# Exploring mutations in a minibinder against a phage tail assembly chaperone

The target is phage tail assembly chaperone protein, E, or 41 or 14, from Alphaproteobacteria.

Target sequence: MNLPYSITTQTGTRIDFSFPLHDETGSPVQVNQLVTRLLGALDGEIRTLGEVSNGDVLQALAITLAARAAMIEAPLASSVPLIEQLLGRALRAASEGQRRQPTSGHA

Starting binder: GVDEAALARELKRELARDREQHEDAMLRFLREVLGLSEEEARRLIDEGADEVARAIDEDPEAAYRAIREYGGVLAYLNSRMFELLEEYERAQ

Here is the predicted structure of the unmutated complex.
């Protein structure tokens, strides 16, 4: 089962994704909603800060994932394989995103 | 400051823009993941958007705060749509 998802970059390019959902996903609705809320909050904060490097944003997201995983009442080591699987699949799907750019210089 | 009528217009403009940019992906999600027909999915999106538009008109400042809490207009719209879907499923 895949999550169809779209974003629009600051230059107006739309990217269409199909993110694989884990076989044991409890609620695709909640996953979709969390992704949308997190991206929206992140975009809002980036606009507030004005100048934030991509490297800093990626580092913040990685630390956030690690910190949230540590809050689970189980040894963090038992979550690491799942986290790496989820992230690896998401990154692969993101690399396969279908770009739909506005036509420029044509019409 | 921004008066309430101007705030309402800006929020509705954002709603229209977000629908135009993201509606196709949401239709695919509703159809392919949740199993709705295209007609059901479009109706759900329209009814969710109407609910958001009414909330904006009734109290633009409260709507703005709720929208920010949810992470933006798109996230807020989606939450209304999913609540409506749950209501429809309970009524059946």
């Amino acid at each position: 089962m895949n999550l169809p998802y779209s974003i629009t970059t600051q230059t107006g390019t739309r990217i269409d994704f199909s993110f694989p959902l884990h076989d044991e996903t409890g609620s695709p609705v909640q996953v979709n909603q969390l992704v949308t809320r997190l991206l929206g909050a992140l975009d809002g904060e980036i606009r507030t800060l004005g100048e934030v490097s991509n490297g800093d944003v990626l580092q913040a997201l990685a630390i956030t994932l690690a910190a949230r995983a540590a809050m689970i009442e189980a040894p963090l080591a038992s979550s690491v394989p799942l986290i790496e699987q989820l992230l690896g699949r998401a990154l692969r799907a993101a690399s396969e995103g279908q770009r739909r750019q506005p036509t420029s210089g044509h019409a | 400051g921004v008066d309430e009528a101007a705030l309402a217009r800006e929020l509705k403009r954002e709603l229209a823009r977000d629908r135009e940019q993201h509606e196709d992906a949401m239709l695919r999600f509703l159809r392919e993941v949740l199993g709705l027909s295209e007609e059901e999915a479009r109706r759900l999106i329209d009814e969710g958007a109407d609910e958001v538009a009414r909330a904006i008109d009734e109290d633009p400042e409260a709507a703005y705060r709720a929208i920010r809490e949810y992470g933006g207009v798109l996230a807020y719209l989606n939450s209304r749509m999913f609540e409506l879907l749950e209501e429809y499923e309970r009524a059946q």

Every structure and effect on binding described here comes from computation, not from experiment.

## Q21->E, A25->V and G71->L

If these mutations go ahead, the starting design is predicted to remain by far the better binder. Originally, binder Q21 and A25 in helix 1 rest against target T8 and Y5, while loop residue G71 grazes target T36, R37, G40 and A41. The mutant cannot be placed reliably, so its contacts offer no explanation.

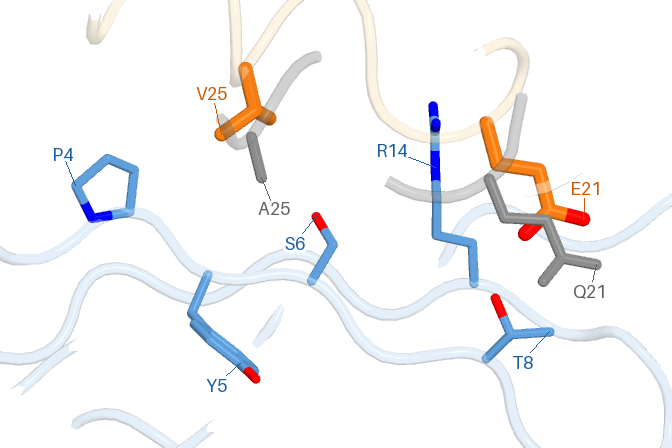
A25->V and Q21->E overlaid on the earlier pose, with old side chains gray, new ones orange, and target Y5, S6 and T8 blue. Here and below, any dashes link polar atoms that lie close in one sampled model; the text follows the consensus of the predictions, so the two can differ.

## I67->V, A75->G and S79->A

From what the model says, this mutant likely diminishes binding. In binder helix 4, A75 lies against target T36 and R37 and hydrogen-bonds through its backbone to target Q33; glycine only brushes T36. Binder Y70 also loses its backbone bond to target R37. Contacts at binder positions 67 and 79 stay absent or marginal. The losses may outweigh gains at binder N78 and F82.

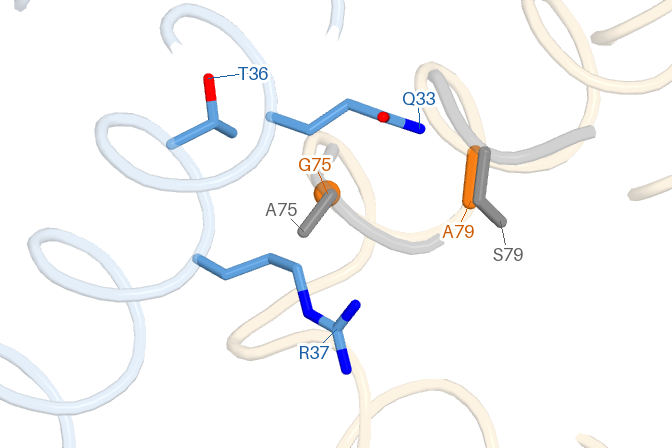
A75->G and S79->A beside target Q33, T36 and R37.

## H22->Y, V33->L and N78->Q

These mutations are expected to make a far looser binder than the best design so far. Beforehand, binder H22 hydrogen-bonds to the backbone of target S6, V33 meets target M1 and P28, and N78 skims target Q33 and T36. No dependable pose emerges, leaving the responsible mutation unclear.

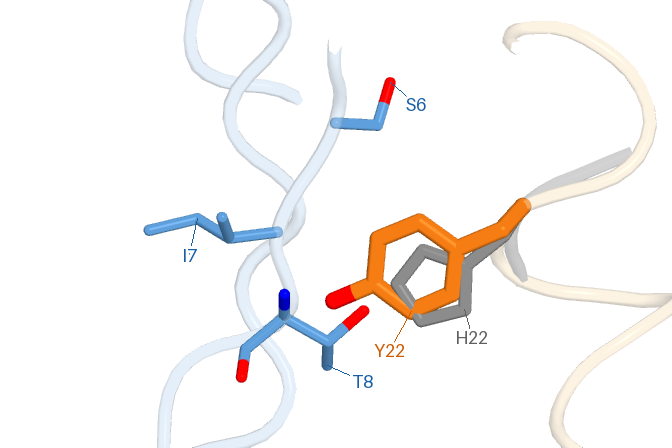
H22->Y overlaid on the earlier pose, near target S6, I7 and T8.

## E69->S, G71->A and A75->L

With these mutations, the model leaves the best design so far well ahead. All three original binder residues lie near target R37, which E69 bonds through its backbone. Larger side chains might crowd that target helix, but the mutant's placement is too uncertain to tell.

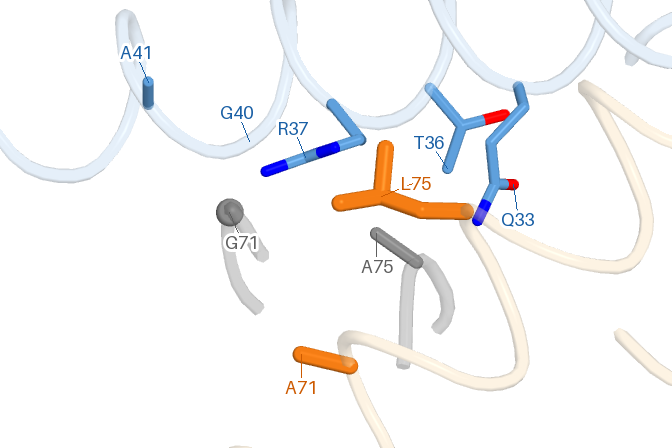
A75->L and G71->A overlaid on the earlier pose, along target Q33, T36, R37, G40 and A41.

## M26->Q and F82->L

According to the model, this pair likely weakens binding greatly. Binder M26 has only slight contact with target N32, whereas F82 sits against target V29. Shrinking that hydrophobic contact or making binder position 26 polar could be costly, though no trustworthy pose distinguishes these possibilities.

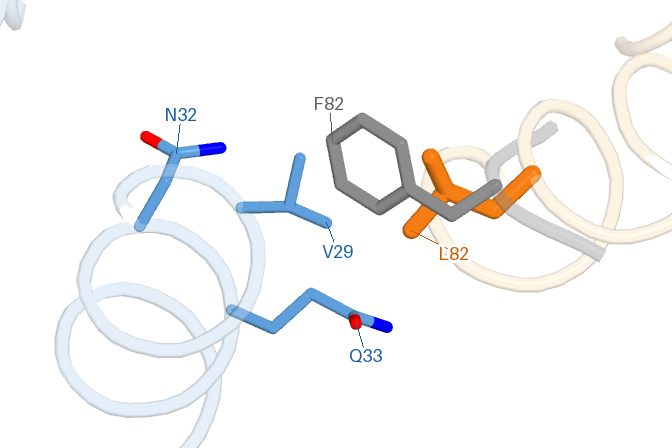
F82->L near target V29, N32 and Q33.

## D24->L, L74->R and A75->P

This mutant is predicted to bind more loosely than the best design so far. Binder R74 keeps leucine's contact with target T36, reaches target Y5 and bonds to the S6 backbone, while P75 preserves alanine's contacts. However, leucine cannot maintain binder D24's salt bridge to target R14, and binder H22 loses its bond to target S6. The exchange appears unfavorable.

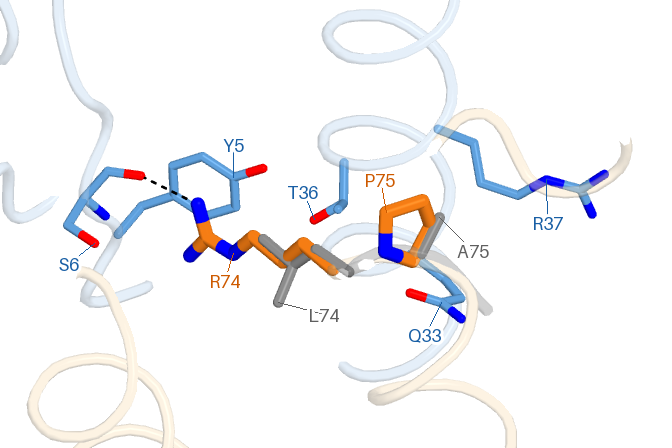
A75->P and L74->R with target Y5, S6, Q33, T36 and R37.

## H22->Y and F29->Y

If both tyrosines go in, the best design so far is expected to stay much the stronger binder. Binder H22 engages target S6 and I7, and F29 nestles among target L3, P4, P28, V29 and N32. An added hydroxyl may suit that largely nonpolar patch poorly, but the pose is unresolved and neither mutation is tested alone.

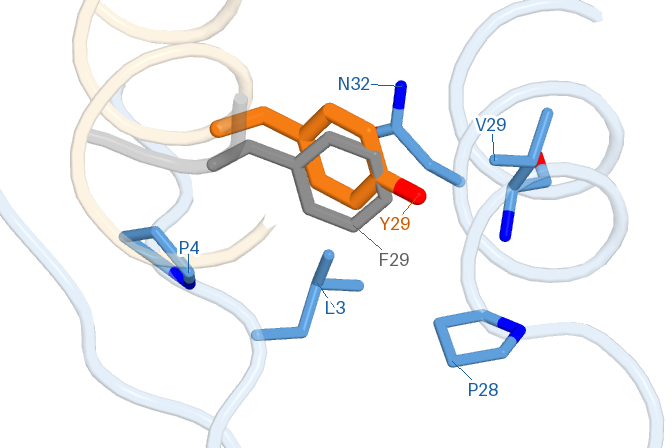
F29->Y among target L3, P4, P28, V29 and N32.

## Y70->F and N78->Q

From what the model says, this pair likely enhances binding. Binder F70 retains tyrosine's packing and backbone bond with target R37. In helix 4, the longer Q78 turns a glancing contact with target T36 into packing and a hydrogen bond, a plausible source of the gain. Both mutations are carried forward.

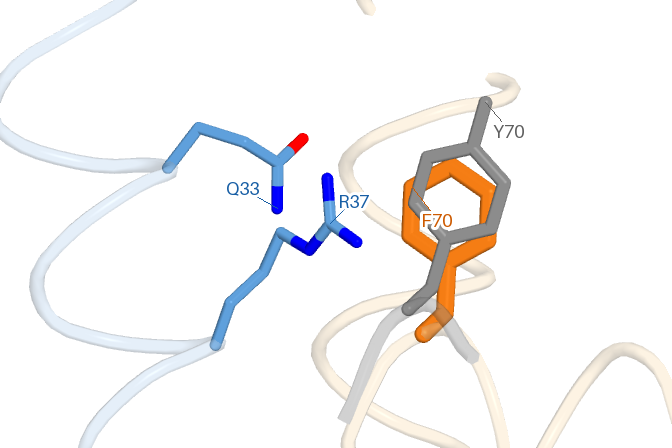
Y70->F beside target Q33 and R37.

## V33->L, F70->E and S79->N

These mutations make a much looser binder in the prediction. Binder L33 still meets target M1 and P28, N79 bonds to target Q33, and D24 gains a salt bridge to target R100. Yet binder E70 hardly reaches target R37 despite their opposite charges, suggesting that a ring against this arginine matters more than charge.

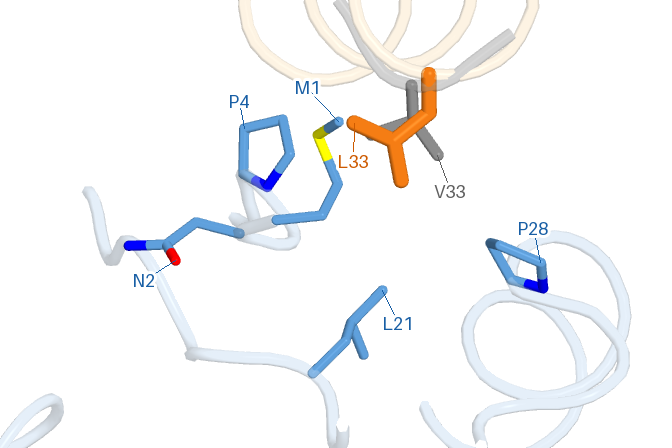
V33->L near target M1, P4 and P28.

## H22->Q, A75->G and S79->Q

If these mutations go ahead, the best design so far is predicted to be outperformed. Binder Q22 keeps the bond to the target S6 backbone and lies against Y5 and S6. Neighboring binder Q21 now bonds to that backbone too, and the backbone of binder E20 to target R14. Binder Q79 hydrogen-bonds to target Q33 and R37.

These gains may offset the packing and backbone bond surrendered at binder position 75, and binder F70's lost bond to target R37. All three mutations are kept, although A75->G earlier belonged to a losing combination.

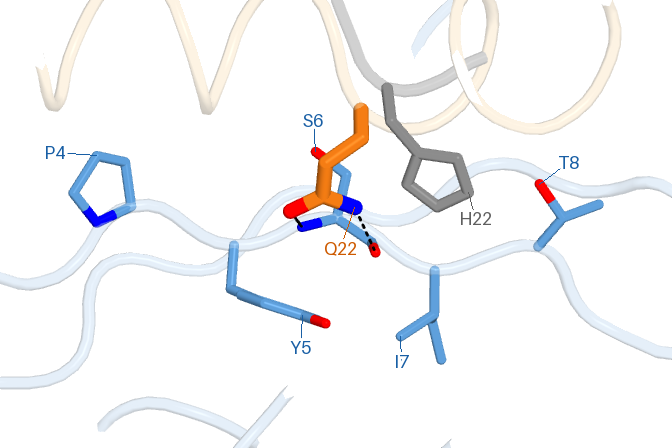
H22->Q alongside target Y5, S6 and I7.

## E23->D, F70->T and F82->R

The model suggests that this mutant sharply diminishes binding. Binder E23 has no lasting target contact, but F70 covers target R37 and F82 covers target V29 and Q33. Replacing both rings with polar or charged groups probably sacrifices packing, though no reliable pose confirms it.

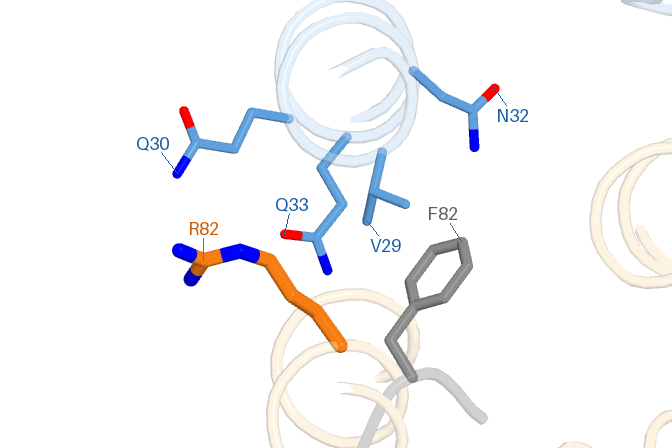
F82->R near target V29, N32 and Q33.

## E20->F and L34->M

This pair is expected to loosen binding greatly. Binder M34 preserves contact with target V29, but F20 loses the backbone bond to target R14. Binder Q21 also lets go of target S6 and I7 while settling against T8, hinting at a disturbed fit along the target strand.

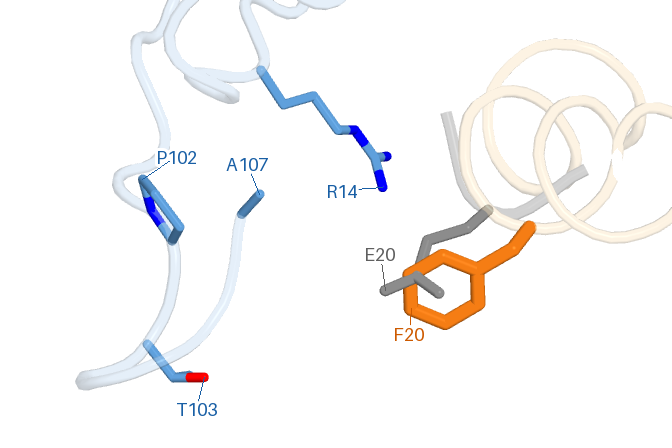
E20->F with target R14, P102 and T103.

## Q21->F, F29->M and Q78->A

With this trio, the best design so far remains far superior in predicted binding. Binder Q21 hydrogen-bonds to target S6 and T8, and Q78 to target N32 and T36; neither replacement side chain can do so. Binder position 29 also gives up its ring beside target P4 and P28. The new contacts cannot be established.

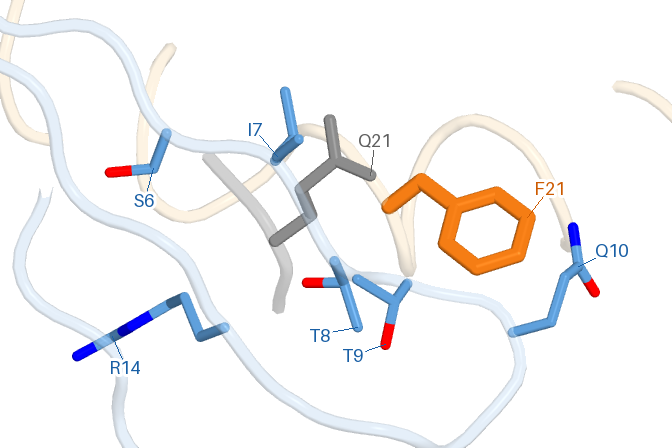
Q21->F alongside target S6, I7 and T8.

## Q21->R, Q22->Y and F70->G

Going by the model, these mutations likely reduce binding severely. They replace the binder glutamines that bond to the target strand around S6 and remove the ring against target R37. Without a credible pose, the effects cannot be separated.

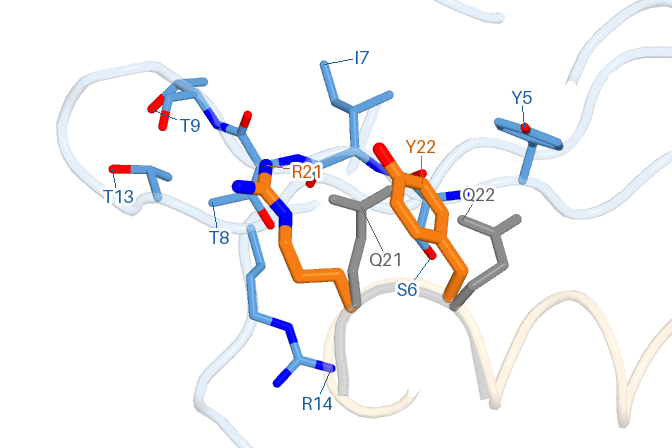
Q21->R and Q22->Y overlaid on the earlier pose, near target Y5, S6, I7 and T8.

## Q21->R and F70->G

This pair is computed to give a far looser binder, even with binder Q22 retained. Binder R21 merely rests against target T8, without glutamine's hydrogen bonds, and G70 scarcely meets target R37. Binder E20, Q22 and Q79 lose interactions with target R14, Y5 and Q33, respectively, suggesting that the disruption spreads.

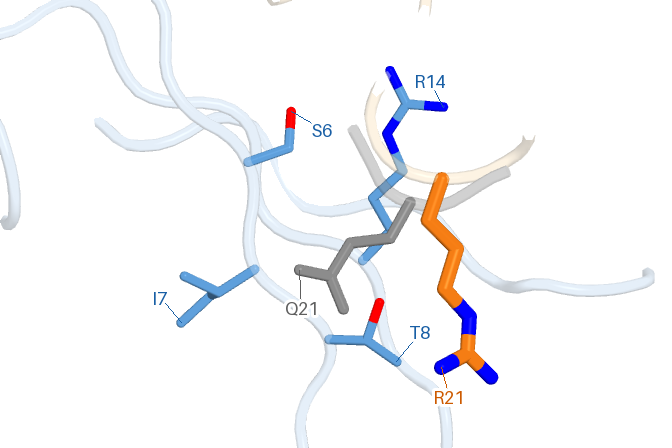
Q21->R beside target S6, I7, T8 and R14.

## G48->A, F70->Y and G71->A

If these mutations go ahead, the mutant is predicted to surpass the best design so far. In the binder loop, A71 packs against target R37, G40 and A41, which glycine only grazes, so its methyl group may fill a small gap. Binder Y70 still covers target R37. Binder A48 makes no consistent target contact but might stabilize helix 2. All three are kept, and none can take sole credit.

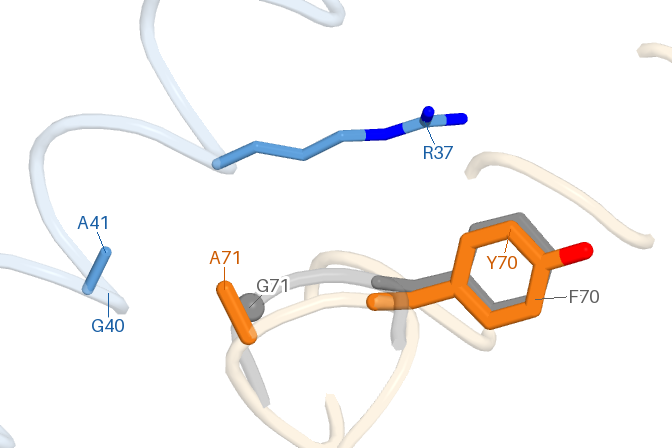
G71->A and F70->Y beside target R37, G40 and A41.

## The resulting design and what this target wants

The best design overall carries H22->Q, G48->A, G71->A, A75->G, N78->Q and S79->Q, with tyrosine restored at position 70. Its predicted binding is far better than the starting design's, and its interface is confidently modelled.

Final binder: GVDEAALARELKRELARDREQQEDAMLRFLREVLGLSEEEARRLIDEAADEVARAIDEDPEAAYRAIREYAGVLGYLQQRMFELLEEYERAQ

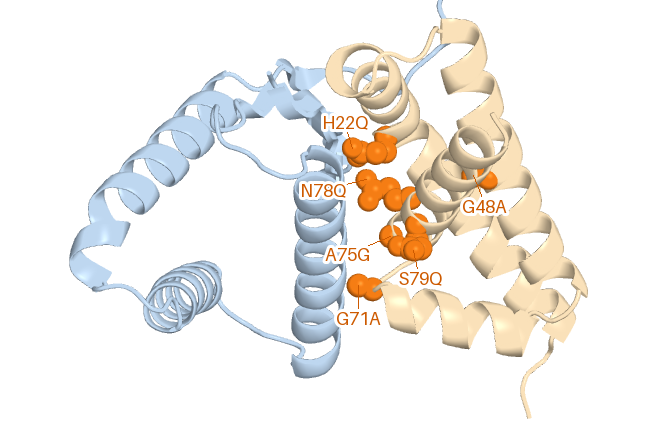
The final complex, with the target pale blue, the binder pale orange, and side chains that differ from the start as orange spheres.

The predictions favor glutamines at binder positions 21 and 22, bonding along the target strand around S6, with binder E20 forming a salt bridge to target R14. Glutamines also suit binder positions 78 and 79, where they reach target N32, Q33, T36 and R37.

For packing, they favor binder F29, V33, L34 and F82 around target P28 and V29, and binder L74 against target T36. Binder position 70 suits phenylalanine or tyrosine against target R37. Small residues fit binder positions 71 and 75, although A71 and G75 each appear in both winning and losing combinations.

The predictions disfavor combinations that strip away the aromatic rings, put tyrosine at binder position 22, or replace binder Q21. Because these mutations always come with others, each warning is an inference about the individual position.